The target is the FimD/PapC N-terminal domain-containing protein of Providencia hangzhouensis.

Target sequence: MVGNNVTPGKYFLNLNVGDGFIRNVSIEFKQSNDKKVIACFTKEIVSLIPFNKDTQEKINLSKINDNECIHIDKYINNFSYNVDLSKLTLTLSIPQIYLNSIRLTLASENDWDDCISVL

Starting nanobody, numbered sequentially along its chain: QVQLQESGGGLVQAGSSLRLACAATGSISLFLKIGWYRQAPGKQRGMVAIITGNWLKEYADSVKGRFTISRDNAKNTVYLQMNSLKPEDTATYYCHAYDQVIERGEEEDLNYWGQGTQVTVSS

A model of the two together, with the target as the first chain:
């Protein structure tokens, strides 16, 4: 469970999508007007998420400014994230229907896009 | 250390195609940004095409629709497919890789450049 104990500021966290480690990222947490602290997902960070083609087109990162915080929940349903500062992890929960299925199923024969990875 | 090696340049006629490749050697890692810049004589080096993260591709307006950047992560290689070449595309093309790492508690920007490959397009 993510508590409200994250102090606003810049953090270096290991980014995970579900059980899959992506890389270490620098990410800012900002105070919201409703007294929450929220993560600022920049387009650089969002581009690391293995979204499928349809989701990539929906977000359309090329139209977003470099410093803009992206509200991922505007584009996909059931998005959440969890910060564990004791482990320095940021874990994103994203339904599989938005993700590139090649990474999460057997190396697929037919349904792959230009982002090819055989695992 | 990381080294970038470009290949695929040459002299071609207008309307032709070329494919540039940039292979990373040395320490193997995924770069946060990797792509192509070009510099014609008397001009500043300018962005041509960049991949950020896994899927964000950006192109200079002058090459949109003609050039395609792609990445082969298994080979640590980035390609630039250049179609419908024009004399204005004549330049030295440089591979550039950028990463951001944490060293001694501080963020450090790493920039790597290749030596460049010449593309000359005759009319």
């Amino acid at each position: 469970m993510v508590g409200n104990n994250v102090t606003p500021g810049k953090y270096f966290l290991n980014l995970n999508v579900g059980d899959g480690f992506i890389r270490n990222v620098s990410i800012e947490f900002k105070q919201s007007n409703d007294k929450k602290v929220i993560a600022c997902f920049t387009k650089e960070i969002v581009s690391l998420i293995p979204f499928n083609k349809d989701t990539q087109e929906k977000i359309n990162l090329s139209k977003i400014n470099d410093n803009e915080c992206i509200h991922i929940d505007k584009y996909i349903n059931n998005f959440s994230y969890n910060v564990d500062l004791s482990k320095l992890t940021l874990t994103l929960s994203i339904p599989q229907i938005y993700l590139n299925s090649i990474r999460l199923t057997l190396a697929s024969e037919n349904d792959w896009d230009d982002c090819i990875s055989v695992l | 250390q990381v080294q970038l090696q470009e290949s695929g340049g040459g002299l071609v006629q207008a309307g032709s195609s070329l494919r540039l490749a940039c292979a990373a050697t040395g320490s193997i890692s995924l770069f946060l940004k990797i792509g192509w810049y070009r510099q014609a004589p008397g001009k500043q080096r300018g962005m041509v095409a960049i991949i950020t993260g896994n899927w964000l591709k950006e192109y200079a307006d002058s090459v949109k629709g003609r050039f395609t950047i792609s990445r082969d992560n298994a080979k640590n290689t980035v390609y630039l497919q250049m179609n419908s070449l024009k004399p204005e595309d004549t330049a030295t093309y440089y591979c550039h890789a950028y990463d951001q790492v944490i060293e001694r508690g501080e963020e450090e920007d790493l920039n790597y450049w290749g030596q460049g490959t010449q593309v000359t397009v005759s009319s």

Nothing here was tested at the bench: the structures and all changes in binding are computed predictions.

What happens when the nanobody takes L30F and L32F in CDR1, with G53R and L56R in CDR2? Predicted affinity falls sharply, and the variant has no reliable pose. Leu56 lay against the target's Lys43 and Leu61, where arginine may be repelled by the lysine. The other three residues only grazed the target, but their larger replacements could crowd the interface.

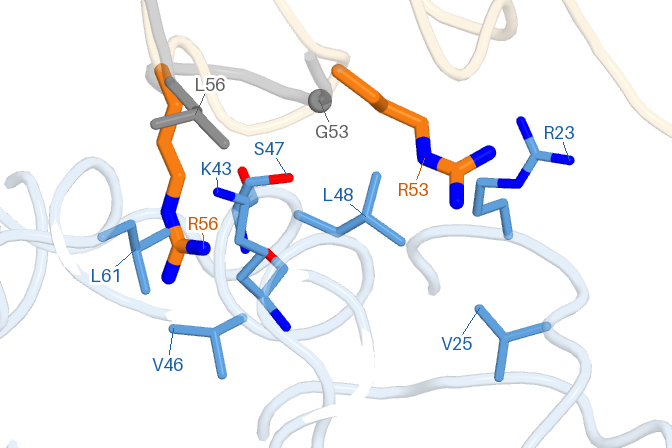
L56R and G53R near target Lys43, Ser47 and Leu61, with the variant laid onto the earlier pose (old side chains gray, new ones orange, target residues blue). Throughout, dashed lines are the polar contacts of just the one model drawn; the text follows the consensus of the predictions, so the two can differ.

How does the starting design respond to N54S and W55M in CDR2, plus E107F in CDR3? Predicted affinity drops steeply, leaving no trustworthy pose. Trp55 rested on the target's Val46, Ser47, Gln56 and Leu61 and hydrogen-bonded to its backbone, a combination methionine is unlikely to reproduce. Phenylalanine also cannot keep Glu107's salt bridge to target Lys10.

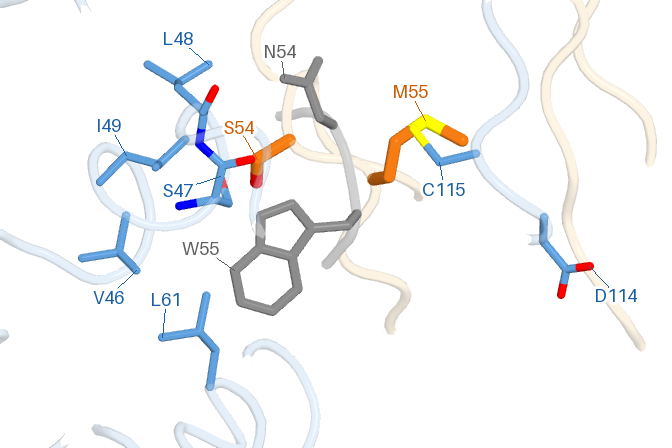
W55M and N54S near target Val46, Ser47 and Ile49, with the variant laid onto the earlier pose.

What about L32D in CDR1 with N54A, L56Y and E58D in CDR2? Predicted affinity again falls a long way, and the placement is uncertain. Alanine lacks the amide with which Asn54 bonded to the backbone of target Leu48, and a shorter acid at 58 may not reach target Lys43. Any of the edits could contribute.

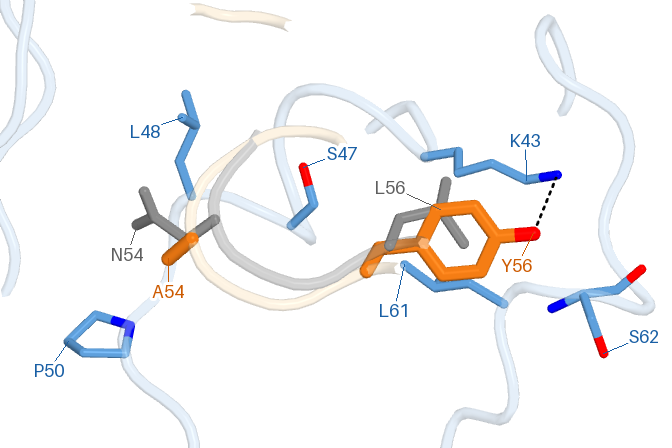
L56Y and N54A near target Lys43, Leu48 and Leu61.

Where does T52S in CDR2 lead when joined by I102D, G105Y and E107D in CDR3? Predicted affinity falls. In a shifted pose, Ser52 keeps its backbone bond to target Ser47 but loses threonine's packing on Glu44. Asp107 gives up the target's Lys10 and Phe12, and Tyr105 finds no lasting partner. Asp102 still meets Phe12, though a charge probably suits that ring less than isoleucine does.

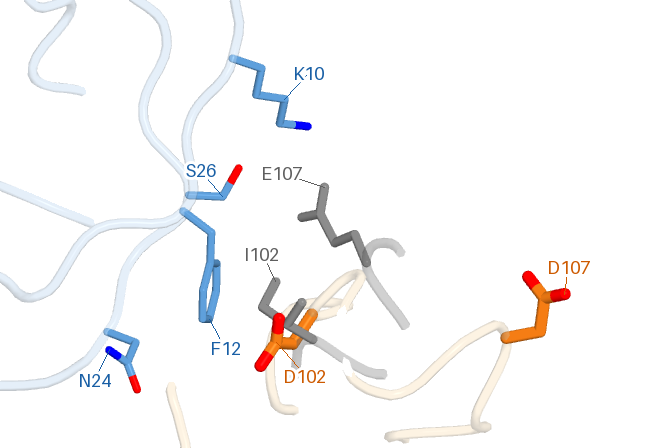
I102D and E107D near target Lys10 and Phe12.

What follows from one edit in each CDR, L30S, N54L and Y98R? Predicted affinity rises, and this variant becomes the working design. Leu54 retains the backbone-to-backbone bond with target Ser47 and trades asparagine's bond to Leu48 for packing on Leu48 and Pro50. A nonpolar side chain plausibly suits that nonpolar pair. Ser30 and Arg98 make little or no contact here, though their share cannot be separated out.

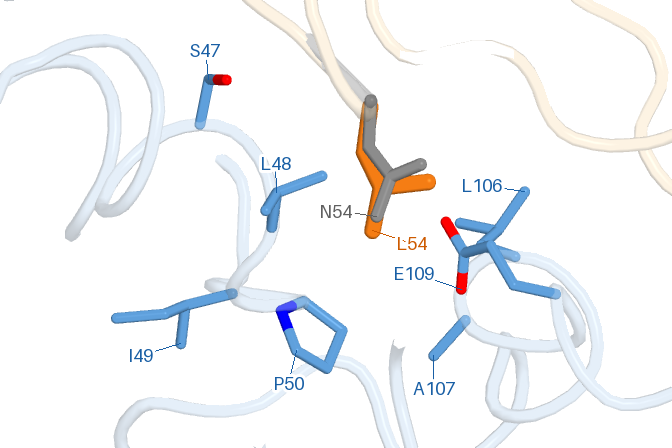
N54L near target Ser47, Leu48 and Pro50.

How does the working design take S30F, L54V and E107D? Predicted affinity falls. The shorter Val54 reaches target Leu48 but not Pro50, and as the pose moves, binder Gln100 loses its backbone bond to target Arg23. Phe30 adds packing on the target's Arg23, Leu48 and Ser117, apparently without compensating. Asp107 keeps its salt bridge this time, so that contact does not explain the decline.

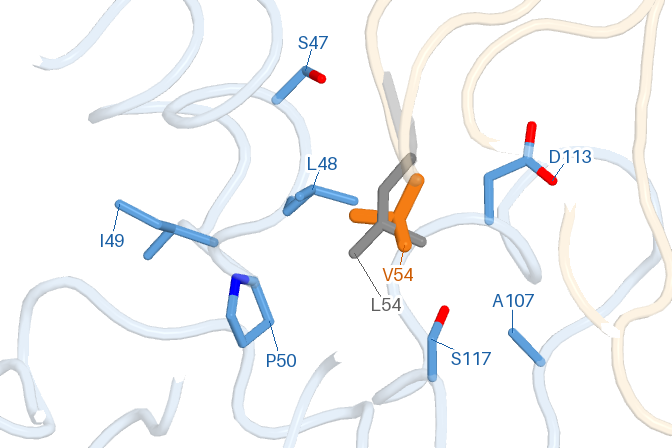
L54V near target Ser47, Leu48 and Pro50.

What do T52Y in CDR2 and E107I in CDR3 do together? Predicted affinity rises, and both edits enter the working design. Tyr52 lies along the target's Lys43 and Glu44 and hydrogen-bonds to Asp66, while binder Gly53 takes over the backbone bond to Ser47. Ile107 exchanges the salt bridge with target Lys10 for packing on Phe12 and Ser26. Binder Lys33 loses its salt bridge too, suggesting that close fit can outweigh charge pairing here.

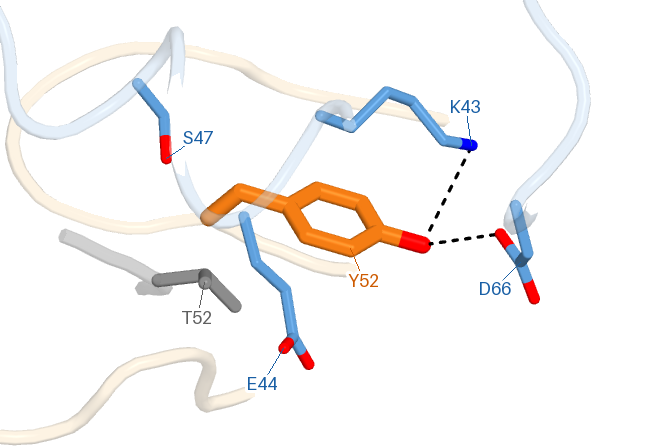
T52Y near target Lys43, Glu44, Ser47 and Asp66.

What is the effect of L56F in CDR2 with D99P and I102L in CDR3? There is a large fall in predicted affinity. Proline removes Asp99's salt bridge to target Arg23 and may distort the loop. Phe56 extends to the target's Leu61 and Ser62, but neighboring Trp55 comes away from target Phe51 and Ile59. Leu102 meets Phe12 much as isoleucine did, making it a less likely cause.

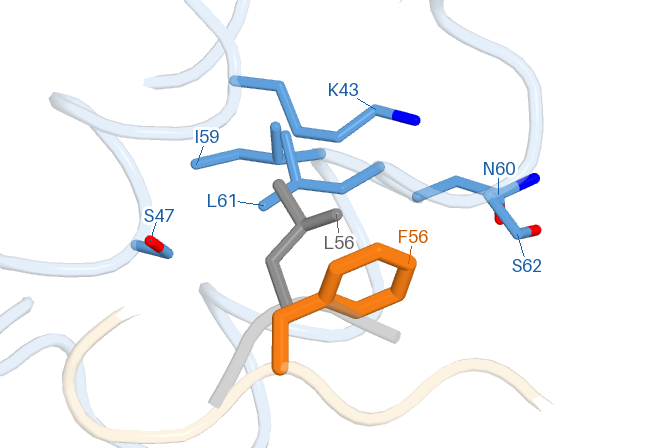
L56F near target Lys43, Leu61 and Ser62.

How do the aromatic edits L32Y and W55F fare? Predicted affinity falls heavily. Tyr32 touches more of the target than leucine did, adding Val25, Leu48 and a bond to the Ser26 backbone. Phe55, however, lacks tryptophan's ring NH and loses the bonds to the backbone of target Ser47 and Ile49, along with packing on Val46, Phe51 and Ile59. Aromatic character alone seems insufficient at 55.

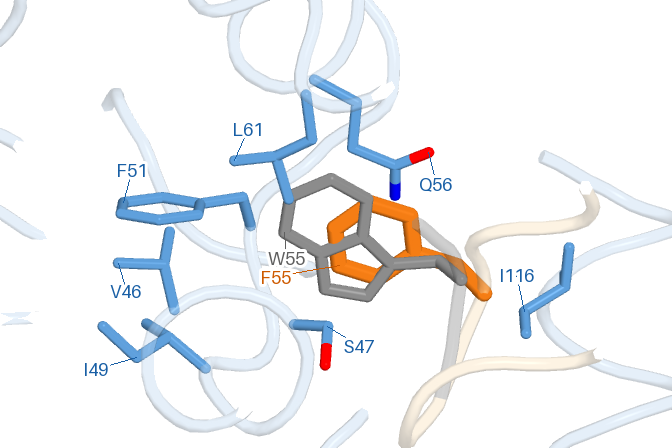
W55F near target Val46, Ser47, Ile49 and Phe51.

What comes of I28V in CDR1, K57I in CDR2, and Q100V and I102L in CDR3? Predicted affinity rises, and all four are carried forward. Val100 preserves the backbone bond to target Arg23 and adds packing on Phe12 and Ser26. Leu102 stays on Phe12, while Ile107 gains the target's Lys10 and Tyr11, so CDR3 plausibly forms a better nonpolar cover for this strand surface. Binder Lys33 also pairs with target Asp66. Val28 and Ile57 contribute little direct contact.

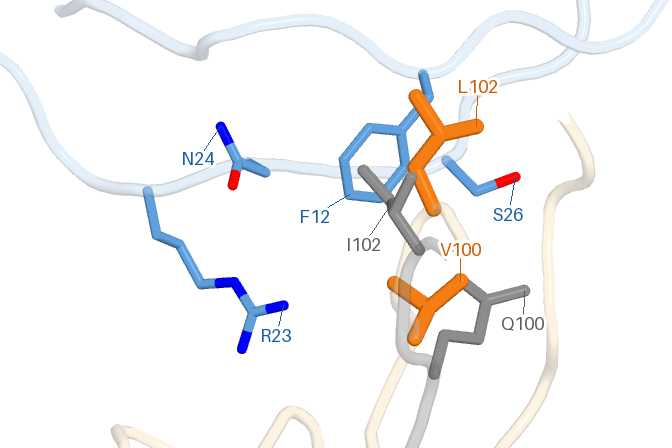
Q100V and I102L near target Phe12, Arg23 and Ser26.

Does pairing L32Q in CDR1 with I57L in CDR2 change anything? Predicted affinity drops markedly. Leu32 was packed on the target's Arg23 and Glu44, whereas Gln32 merely brushes Arg23 and Val25. The pose shifts, separating binder Lys33 from Asp66, Leu54 from Pro50 and Arg98 from its packing on Glu44. Position 57 stays peripheral, so leucine at 32 may help seat the surrounding loops.

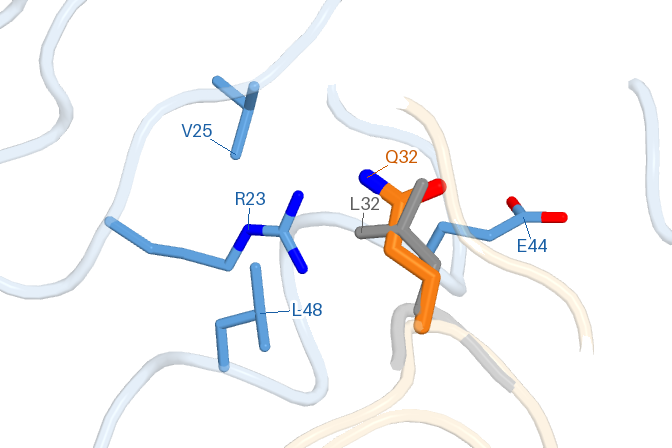
L32Q near target Arg23, Val25 and Glu44.

What if CDR2 takes Y52K and L54F? Predicted affinity falls. Lys52 forms a salt bridge with target Asp66, but it sits near the like charge of Lys43 and lacks tyrosine's packing. Binder Lys33 loses its own bridge to Asp66, so the pairing may simply have changed hands. Phe54 leaves target Pro50 for Ile22 and Arg103 while holding on to Leu48.

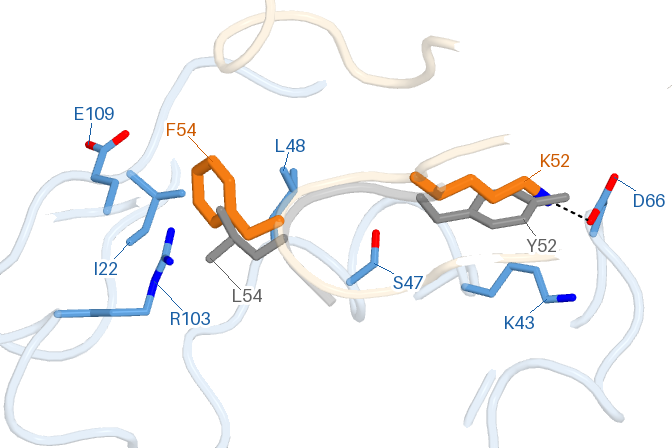
L54F and Y52K near target Lys43, Leu48, Asp66 and Arg103.

How does the combination of L32T, G53V and L54P turn out? The fall in predicted affinity is large. Proline has no backbone NH, and both 53 and 54 lose their backbone bonds to target Ser47. In the altered pose, Trp55 also loses its packing on target Val46 and Ser47 and its bond to Ile49. Thr32's new hydrogen bond to target Glu44 seems poor compensation for a displaced CDR2.

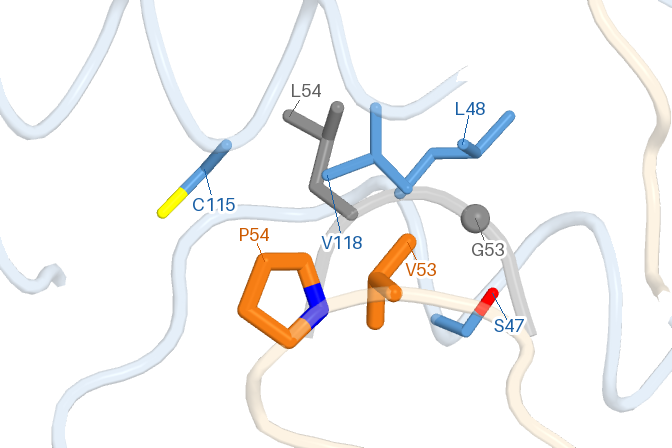
L54P and G53V near target Ser47, Leu48 and Val118, with the old binder laid onto the new pose.

What results from L32A in CDR1 with I51Y and W55I in CDR2? Predicted affinity plunges, and no dependable pose emerges. Alanine offers little of Leu32's packing surface, and isoleucine has neither the breadth nor the hydrogen-bond donor of Trp55. Binder Ile51 had no stable target contact, so tyrosine there might act through the nanobody's own fold.

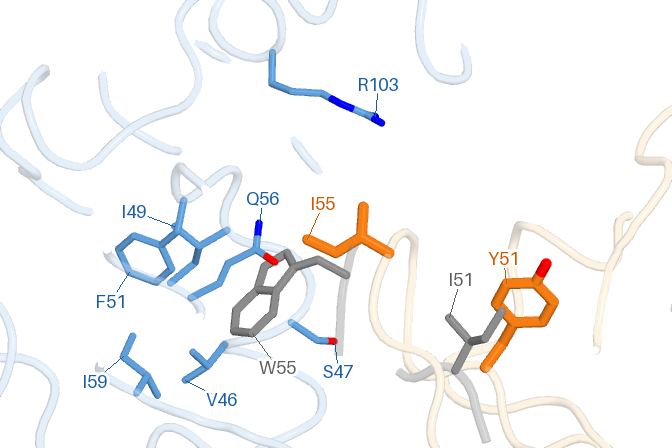
W55I and I51Y near target Val46, Ser47, Ile49 and Phe51.

What about K33R in CDR1, Y52I in CDR2, and R98K and E108V in CDR3? Predicted affinity holds about level, and the working design stays as it is. Ile52 gives up the target's Lys43 and Asp66 but still packs on Glu44 and gains a backbone bond to Ser47. Arg33 bridges both Glu44 and Asp66, perhaps offsetting that loss. Lys98 keeps the salt bridge that Arg98 had come to make with Glu44, and Val108 stays clear of the target.

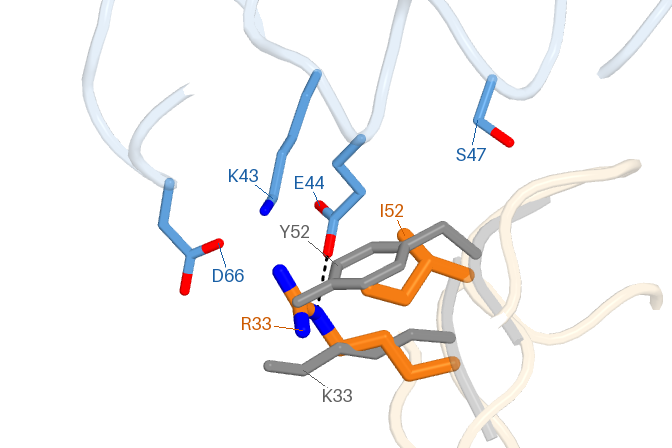
Y52I and K33R near target Lys43, Glu44 and Asp66.

How does the design respond to L54F and L56R in CDR2 with V100I in CDR3? Predicted affinity falls steeply, and the pose becomes unreliable. Arginine again replaces a leucine that lay against target Lys43, so repulsion is a possible cause. The larger side chains at 54 and 100 may also disturb the fit on target Pro50 and Phe12, respectively.

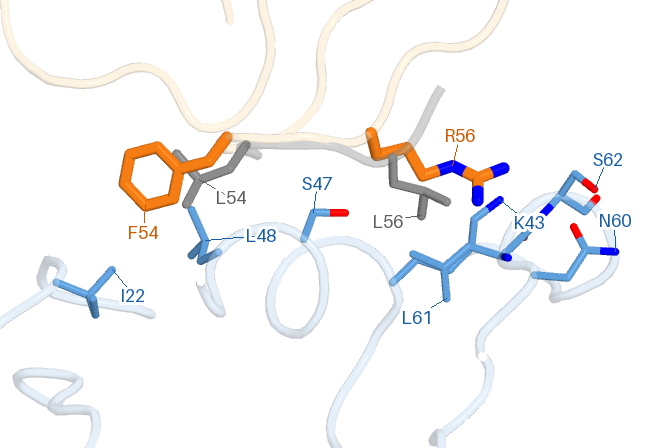
L54F and L56R near target Lys43, Ser47 and Leu48.

What happens with E58K in CDR2 and I107Y in CDR3? Predicted affinity falls sharply. Glu58 formed a salt bridge with target Lys43, despite lying near Asp66, and Lys58 turns that attraction into a meeting of like charges. Tyr107 keeps only target Phe12, losing isoleucine's contacts with Lys10, Tyr11 and Ser26. Either edit could be costly.

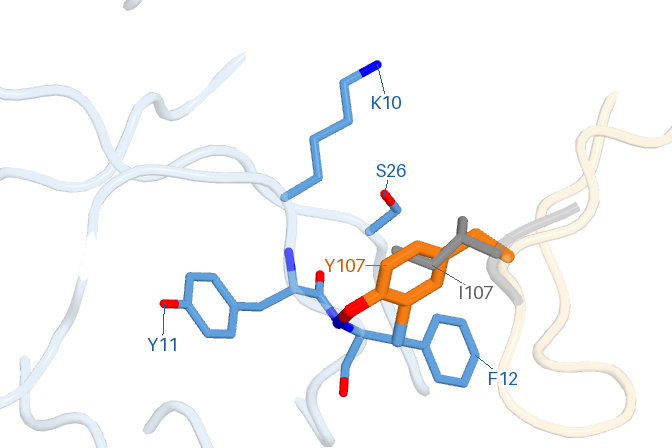
I107Y near target Lys10, Tyr11, Phe12 and Ser26.

The best design overall carries I28V, L30S, T52Y, N54L, K57I, Y98R, Q100V, I102L and E107I. Its predicted affinity is far above that of the start, and its interface is modelled with confidence.

Final sequence: QVQLQESGGGLVQAGSSLRLACAATGSVSSFLKIGWYRQAPGKQRGMVAIIYGLWLIEYADSVKGRFTISRDNAKNTVYLQMNSLKPEDTATYYCHARDVVLERGEIEDLNYWGQGTQVTVSS

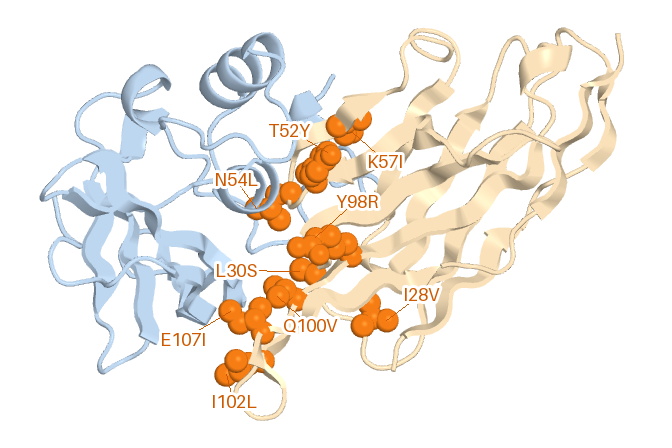
The whole final complex, with the target pale blue, the binder pale orange and the side chains that differ from the start as orange spheres.

Since edits always came in groups, preferences at single positions are inferences. The predictions favor a CDR2 whose Gly53 and Leu54 bond through their backbones to target Ser47, with Leu54 covering Leu48 and Pro50. Beside them, Trp55 supplies both a broad ring and hydrogen bonding to the target's backbone. In CDR3, they favor medium-sized aliphatic side chains at 100, 102 and 107 around target Phe12.

The target's charged residues are best met by acids at binder 58 and 99, facing Lys43 and Arg23, and by bases at 33 and 98, facing Asp66 and Glu44. Tyrosine suits binder 52, though isoleucine does about as well in a variant carrying Arg33. Leucines at 32 and 56 pack against this charged surface, and every variant that replaces either one, or Trp55, suffers a large fall in predicted affinity. The predictions also argue against positive charge near target Lys43, proline at binder 54 or 99, and aromatic rings at 54 or 107.